# A minibinder along a strand of an M48 peptidase

The starting design was a 64-residue minibinder that laid its first strand alongside a strand of its target, a Peptidase M48 domain-containing protein.

Target sequence: MENLISYLLNYTFDRGVSYALVDNAKDTDPSVSFTDSKRMVINLNWKNKKELPFIIGHEIGHFANGDSGKFYYRNFNTPVEHQADLYSLNLIFDYATRQYDCFNEPSEFMQAYGIPVRMYDDVVELFRKHNDLLF

Starting binder: MAKIIIFFKKGDSNYEAITYKNKDEKDDDGNPLFLIEIYYDGELVDTKKAKSISEVLKKVKEFQ

Backbone model:
């Protein structure tokens, strides 16, 4: 978990994105990206600490996807938010394969890497693509 | 230039660690180091160096 967070924070920095890490915000305050000024704010006091890597990847996704504006980590039912979710999922999956982690089913991966439950169908599809050659 | 700001507490006091790569600070291999400037009430109270983001986080935690 700490290695993944450090990887994603270095990934962010290497892409010229500045960030603030805040531990005294409310545990319900969403992290936010300001893509036009290449800045983000990460709430380290988030209610679900295991989700923090996914949140960082999600906010990076807004930069990588060319989204313009201010994006809070909430209201995930829009295409823009879903594409940021997908960016984070793929970034973390790539990290996991570099660690040589093996999972028998989607829920094991999701629990190990803090992937939010809303991503279940996307993880199923990702696993099918990864294992489209039979076992 | 990208920078990292870490807002944290030490005791009851609020601090800021502002971190960036400085061209004037290098490790023994010539690679740029992160310079960590720790501020209290707007005044610089400490500086630290780190080779990586992981080390930045560790050194700020050690200061707390």
């Amino acid at each position: 978990m700490e290695n993944l967070i450090s990887y994603l924070l270095n990934y962010t920095f290497d892409r010229g994105v500045s960030y603030a890490l805040v531990d005294n915000a409310k545990d319900t305050d969403p992290s936010v990206s300001f893509t036009d000024s290449k800045r983000m704010v990460i709430n380290l006091n988030w209610k679900n600490k295991k989700e923090l890597p996914f949140i960082i990847g999600h906010e990076i996704g807004h930069f990588a996807n060319g989204d313009s504006g201010k994006f809070y980590y909430r209201n995930f039912n829009t295409p823009v938010e879903h594409q940021a979710d997908l960016y984070s999922l793929n970034l973390i999956f790539d990290y996991a394969t570099r660690q040589y982690d093996c999972f028998n089913e989607p829920s094991e991966f999701m629990q190990a890497y803090g992937i939010p439950v809303r991503m279940y169908d996307d993880v199923v599809e990702l696993f099918r693509k990864h294992n489209d050659l039979l076992f | 230039m990208a920078k990292i700001i870490i807002f944290f507490k030490k005791g009851d006091s609020n601090y800021e660690a502002i971190t960036y790569k400085n061209k004037d600070e290098k490790d023994d291999d010539g690679n740029p180091l992160f310079l960590i400037e720790i501020y209290y009430d707007g005044e610089l109270v400490d500086t630290k160096k780190a080779k990586s983001i992981s080390e930045v986080l560790k050194k700020v935690k050690e200061f707390q």

Every structure here was predicted, and every binding outcome was inferred from those structures rather than measured.

Binder residues K3, I5 and F7 formed backbone hydrogen bonds along target Y19 and L21. Beside this pairing, F13 projected from a target helix and met binder A2, I4, K21, F34 and I53. Each candidate was made from the best design so far, the incumbent, and its replacements were kept only if it did better.

## The paired strand and its surroundings

The first candidate combined K3S and F8R. Binder K3 had hydrogen-bonded through its backbone to target S18 and Y19, while F8 only grazed target D23. Predicted affinity decreased sharply, and the binder could not be placed reliably. Weaker strand formation is one possible cause, but neither replacement could be singled out.

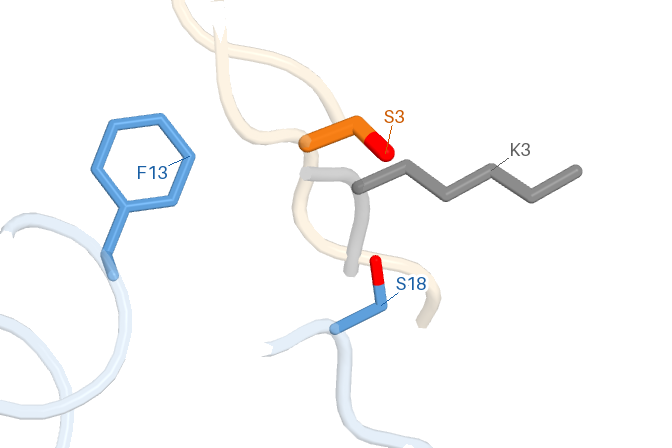
K3S is shown near target F13 and S18, with the old side chain gray, the new one orange and target residues blue. Here and below, any dashes link polar atoms that lie close in one sampled model; the text goes by what most predictions agree on, which may be fewer bonds.

Next came A2P, at a binder loop residue resting against target F13 and G16. It was predicted to strengthen binding and joined the incumbent. Proline touched the same partners, so its ring may have helped by stiffening the entry to the strand.

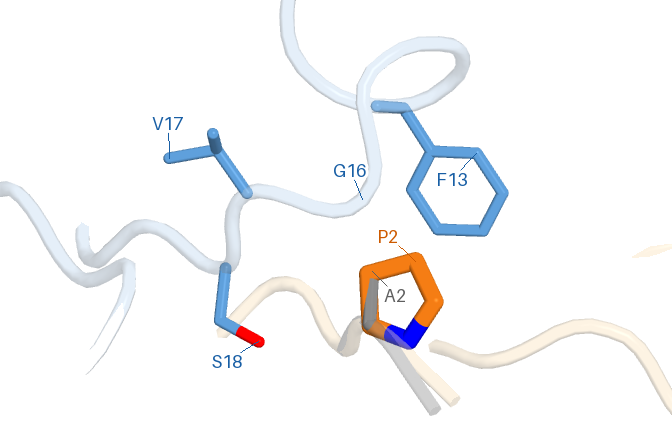
A2P is shown with target F13, G16, V17 and S18.

K51R changed a binder loop residue with no lasting target contact. Predicted affinity stayed about level. Arginine preserved the charge and found no partner either.

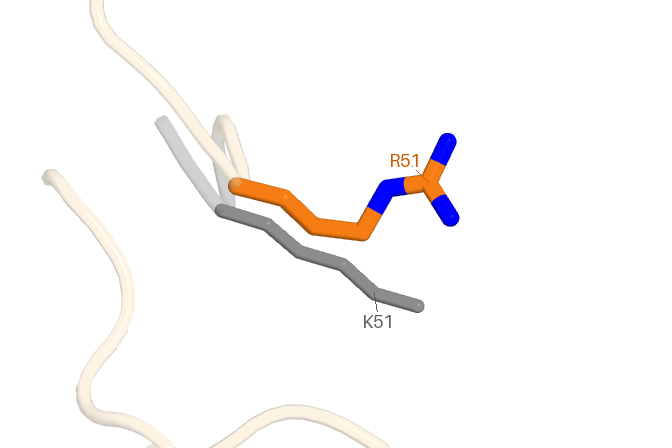
K51R is shown with no target residue near enough to draw.

In F7L, the binder gave up a ring that lay against target A20 and V22. The candidate was predicted to bind about as well as the incumbent. Leucine lost A20 but retained V22 and the backbone bond to target L21, suggesting that the ring was dispensable.

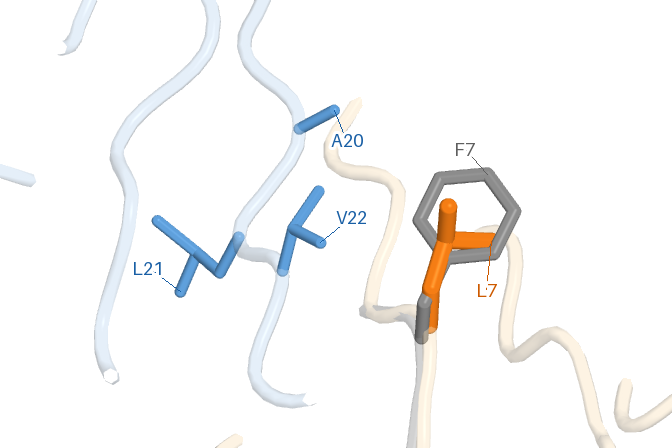
F7L is shown beside target A20, L21 and V22.

K48L altered the binder's fourth strand, where lysine had no regular contact with the target. The prediction was essentially unchanged, probably because leucine also stayed out of the interface.

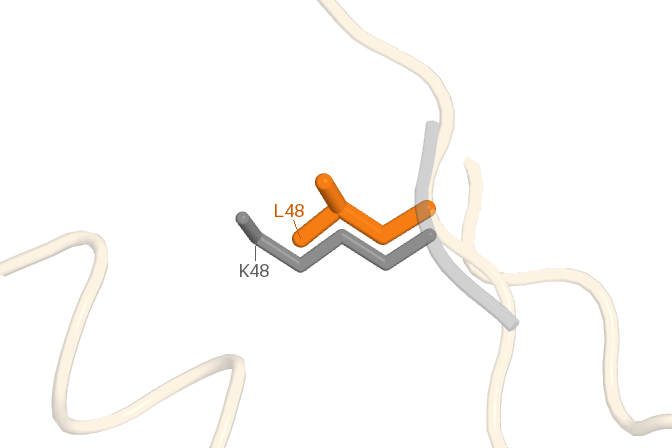
K48L appears without target residues, none being close enough.

## Contacts with the target's helix and strand

F34N replaced a ring on the binder's third strand that leaned on target F13. This was predicted to destabilize the complex severely. Asparagine only brushed F13, and a new salt bridge between binder K21 and target D14 did not compensate. A small polar side chain was probably a poor substitute for aromatic packing.

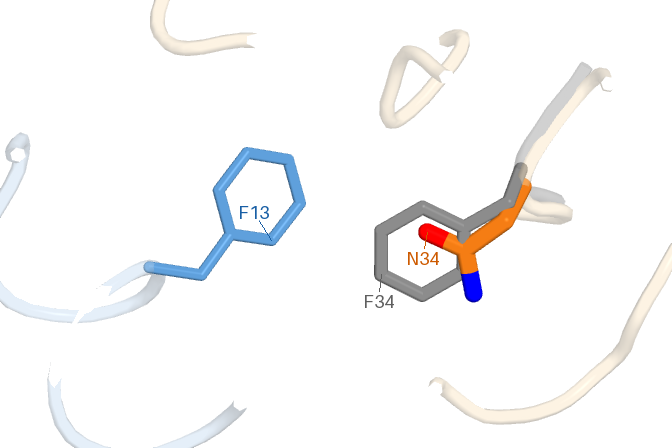
F34N is shown with target F13.

Another candidate paired I5K with L57I. Binder I5 had sat against target A20, while L57, in the binder's helix, skimmed target S6, L9 and L21. Predicted affinity was lower. K5 kept the backbone bonds and the A20 contact, and I57 retained only a faint touch on L9. Losing a strand-favoring isoleucine or reshaping the helix surface could have been responsible.

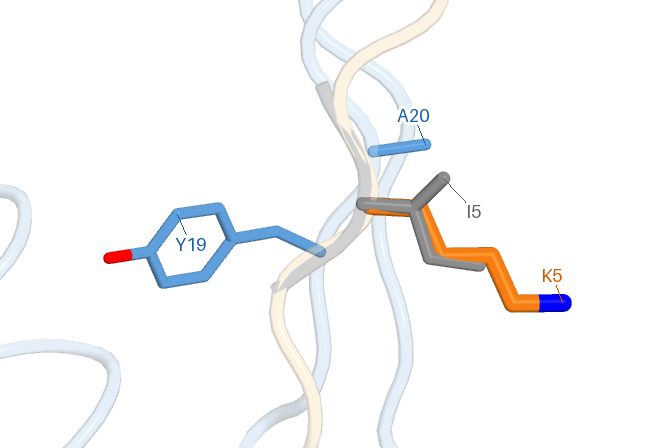
I5K is shown beside target Y19 and A20.

Q64N shortened the binder's terminal side chain, which had marginal contact with target D23. Predicted binding hardly moved. Asparagine made no persistent contact, so that touch apparently mattered little.

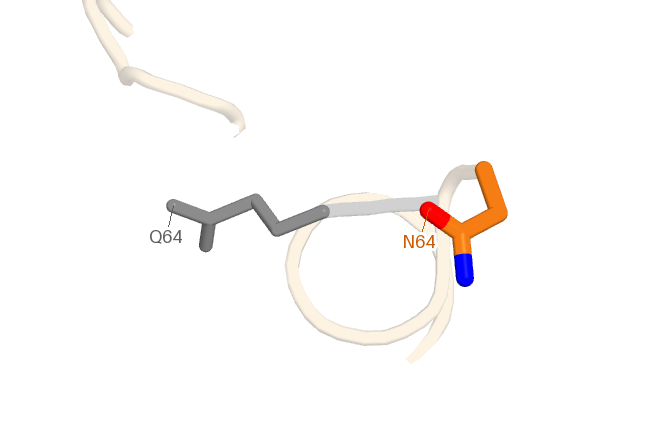
Q64N is shown with the old binder laid onto the new pose and no target residue near enough to draw.

K3L and I4L came together, changing the binder lysine bonded to target S18 and Y19 and the isoleucine lying against target F13 and Y19. The pair was predicted to bind far worse. L3 preserved the backbone bonds, but L4 touched Y19 and L21 and left F13. That shift was a plausible cause, although I4L was not tested alone.

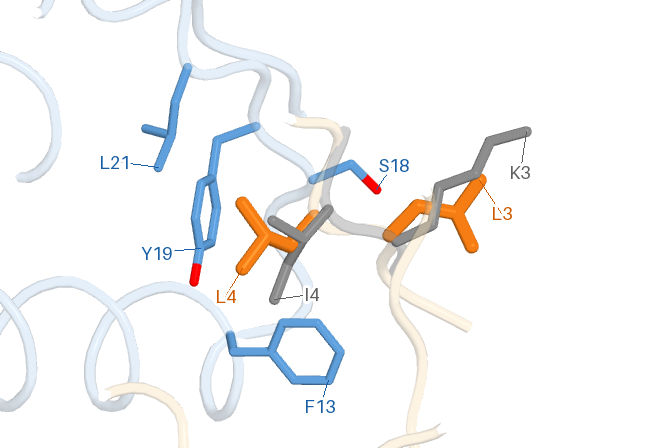
K3L and I4L are shown with target F13, S18, Y19 and L21.

I53L moved a side-chain branch in the binder's helix, where isoleucine met target L9, N10 and F13. Predicted affinity fell steeply. Leucine held on to L9 and N10 but lost F13. Because the two residues share size and greasiness, shape was the likely difference.

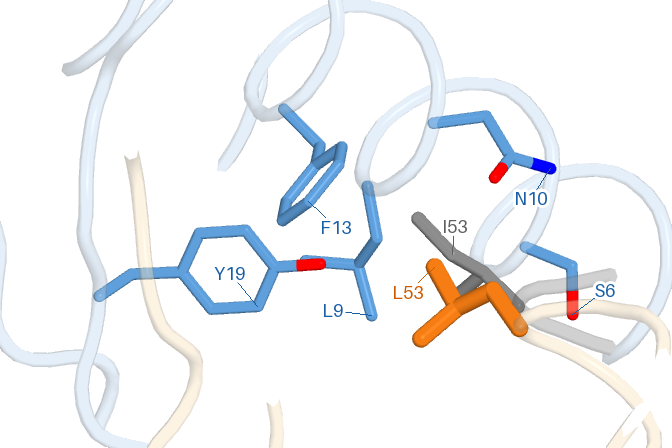
I53L is shown among target S6, L9, N10, F13 and Y19.

P2K with I53V changed two binder neighbors of target F13: the proline that also touched target G16, and the isoleucine that also reached L9 and N10. Together they were predicted to weaken binding greatly. K2 kept proline's partners and added a hydrogen bond to the F13 backbone, whereas V53 no longer reached F13. Lost packing, a looser loop or both may have outweighed the new bond.

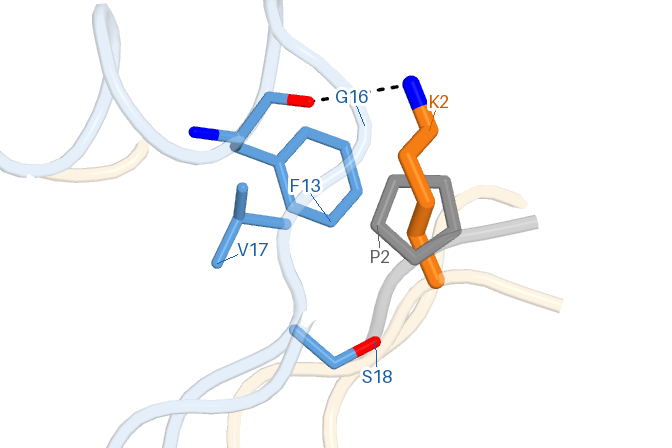
P2K is shown with target F13, G16, V17 and S18.

## Along the strand and beside it

F7Y added a hydroxyl to the binder ring lying on target A20 and V22. Predicted affinity was much the same, so F7 stayed. Tyrosine kept the old contacts and gained a backbone bond with target D23, to no evident benefit.

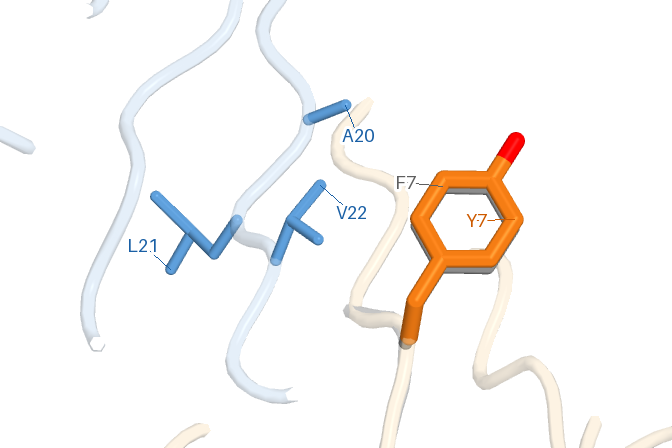
F7Y is shown beside target A20, L21 and V22.

F7N and I53N put polar groups where the binder had touched target A20 and V22, and target L9, N10 and F13, respectively. Predicted affinity decreased. N7 lost A20, kept V22 and made backbone bonds with target L21 and D23. N53 kept N10 and hydrogen-bonded to target Y19, but lost L9 and F13. The new bonds may explain why the drop was milder than with leucine or valine at 53, though the pairing left this uncertain.

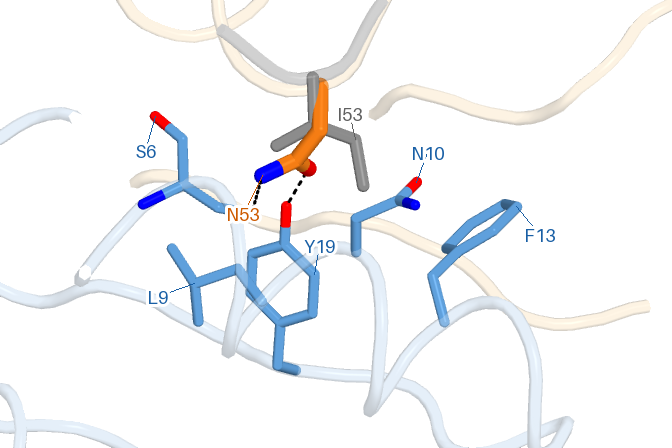
I53N is shown among target S6, L9, N10, F13 and Y19.

K3Y was tried with S54A. Binder K3 had held target S18 and Y19 through its backbone, and S54 lightly touched target S6. The candidate was predicted to bind better and became the incumbent. Y3 kept those bonds and also rested against S18, while A54 still only grazed S6. The added packing may have helped, as may alanine's preference for helices.

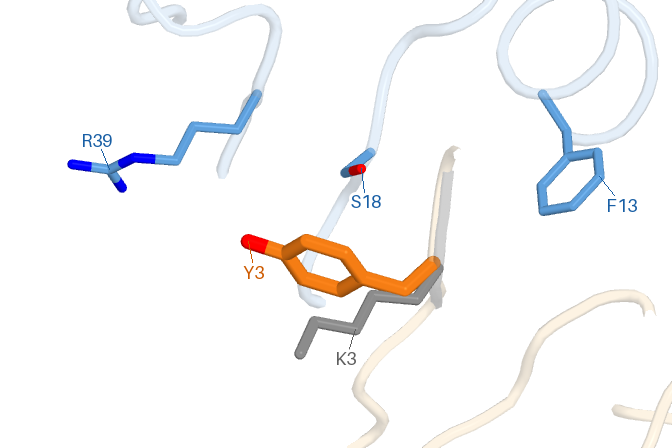
K3Y is shown with target F13, S18 and R39.

M1P and K9N flanked the paired segment, where binder M1 had glanced off target S18 and K9 had no consistent partner. Predicted affinity increased, and both replacements were carried forward. P1 remained marginal, but N9 settled against target N24 and hydrogen-bonded to it. This pairing of amides seemed the likelier contributor, although no candidate isolated it.

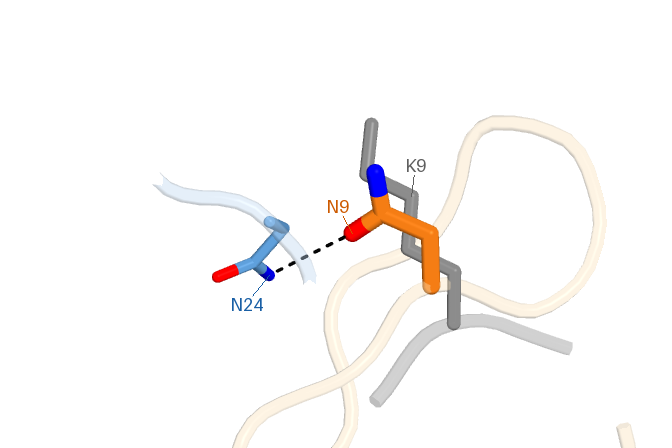
K9N is shown with target N24.

I4R introduced a charge where the binder's isoleucine lay against target F13 and Y19. It was predicted to destabilize the complex badly. No dependable pose emerged, so there were no new contacts to read, but a long, charged side chain probably fitted poorly between those rings.

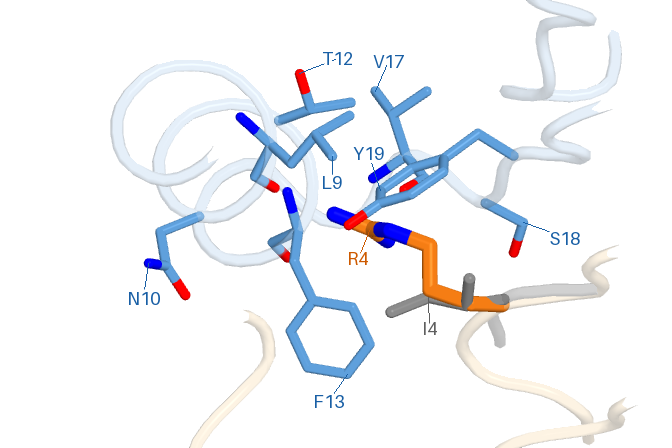
I4R is shown laid onto the earlier design's pose, with target residues including L9, F13 and Y19.

## What this target wants from a binder

The best design carried M1P, A2P, K3Y, K9N and S54A. Its predicted affinity was far higher than the starting design's, and its interface was confidently modelled. In that model, the binder's unchanged F7 and Q64 also hydrogen-bonded to target D23.

Final binder: PPYIIIFFNKGDSNYEAITYKNKDEKDDDGNPLFLIEIYYDGELVDTKKAKSIAEVLKKVKEFQ

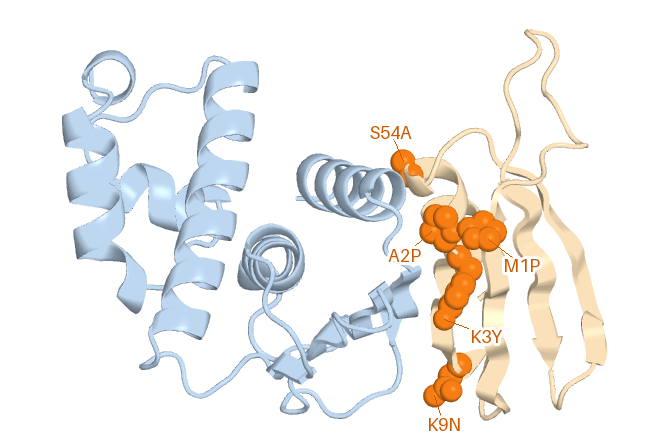
The final complex is shown with the target pale blue, the binder pale orange and side chains that differ from the start as orange spheres.

The predictions favored a binder strand paired with target Y19 and L21, supported by I5 and I6, plus a close nonpolar fit around target F13. That fit was best served by isoleucine at binder positions 4 and 53, phenylalanine at 34 and proline at 2, with K21 alongside. Position 7 accepted phenylalanine, leucine or tyrosine. Tyrosine at 3 and asparagine at 9 extended the contacts at target S18 and N24, though each was favored only as part of a pair.

The main thing to avoid was disturbing the packing around F13, whether by charge, polarity or a seemingly conservative change of shape. Every candidate that loosened it was predicted to bind worse, even when it gained a hydrogen bond or salt bridge.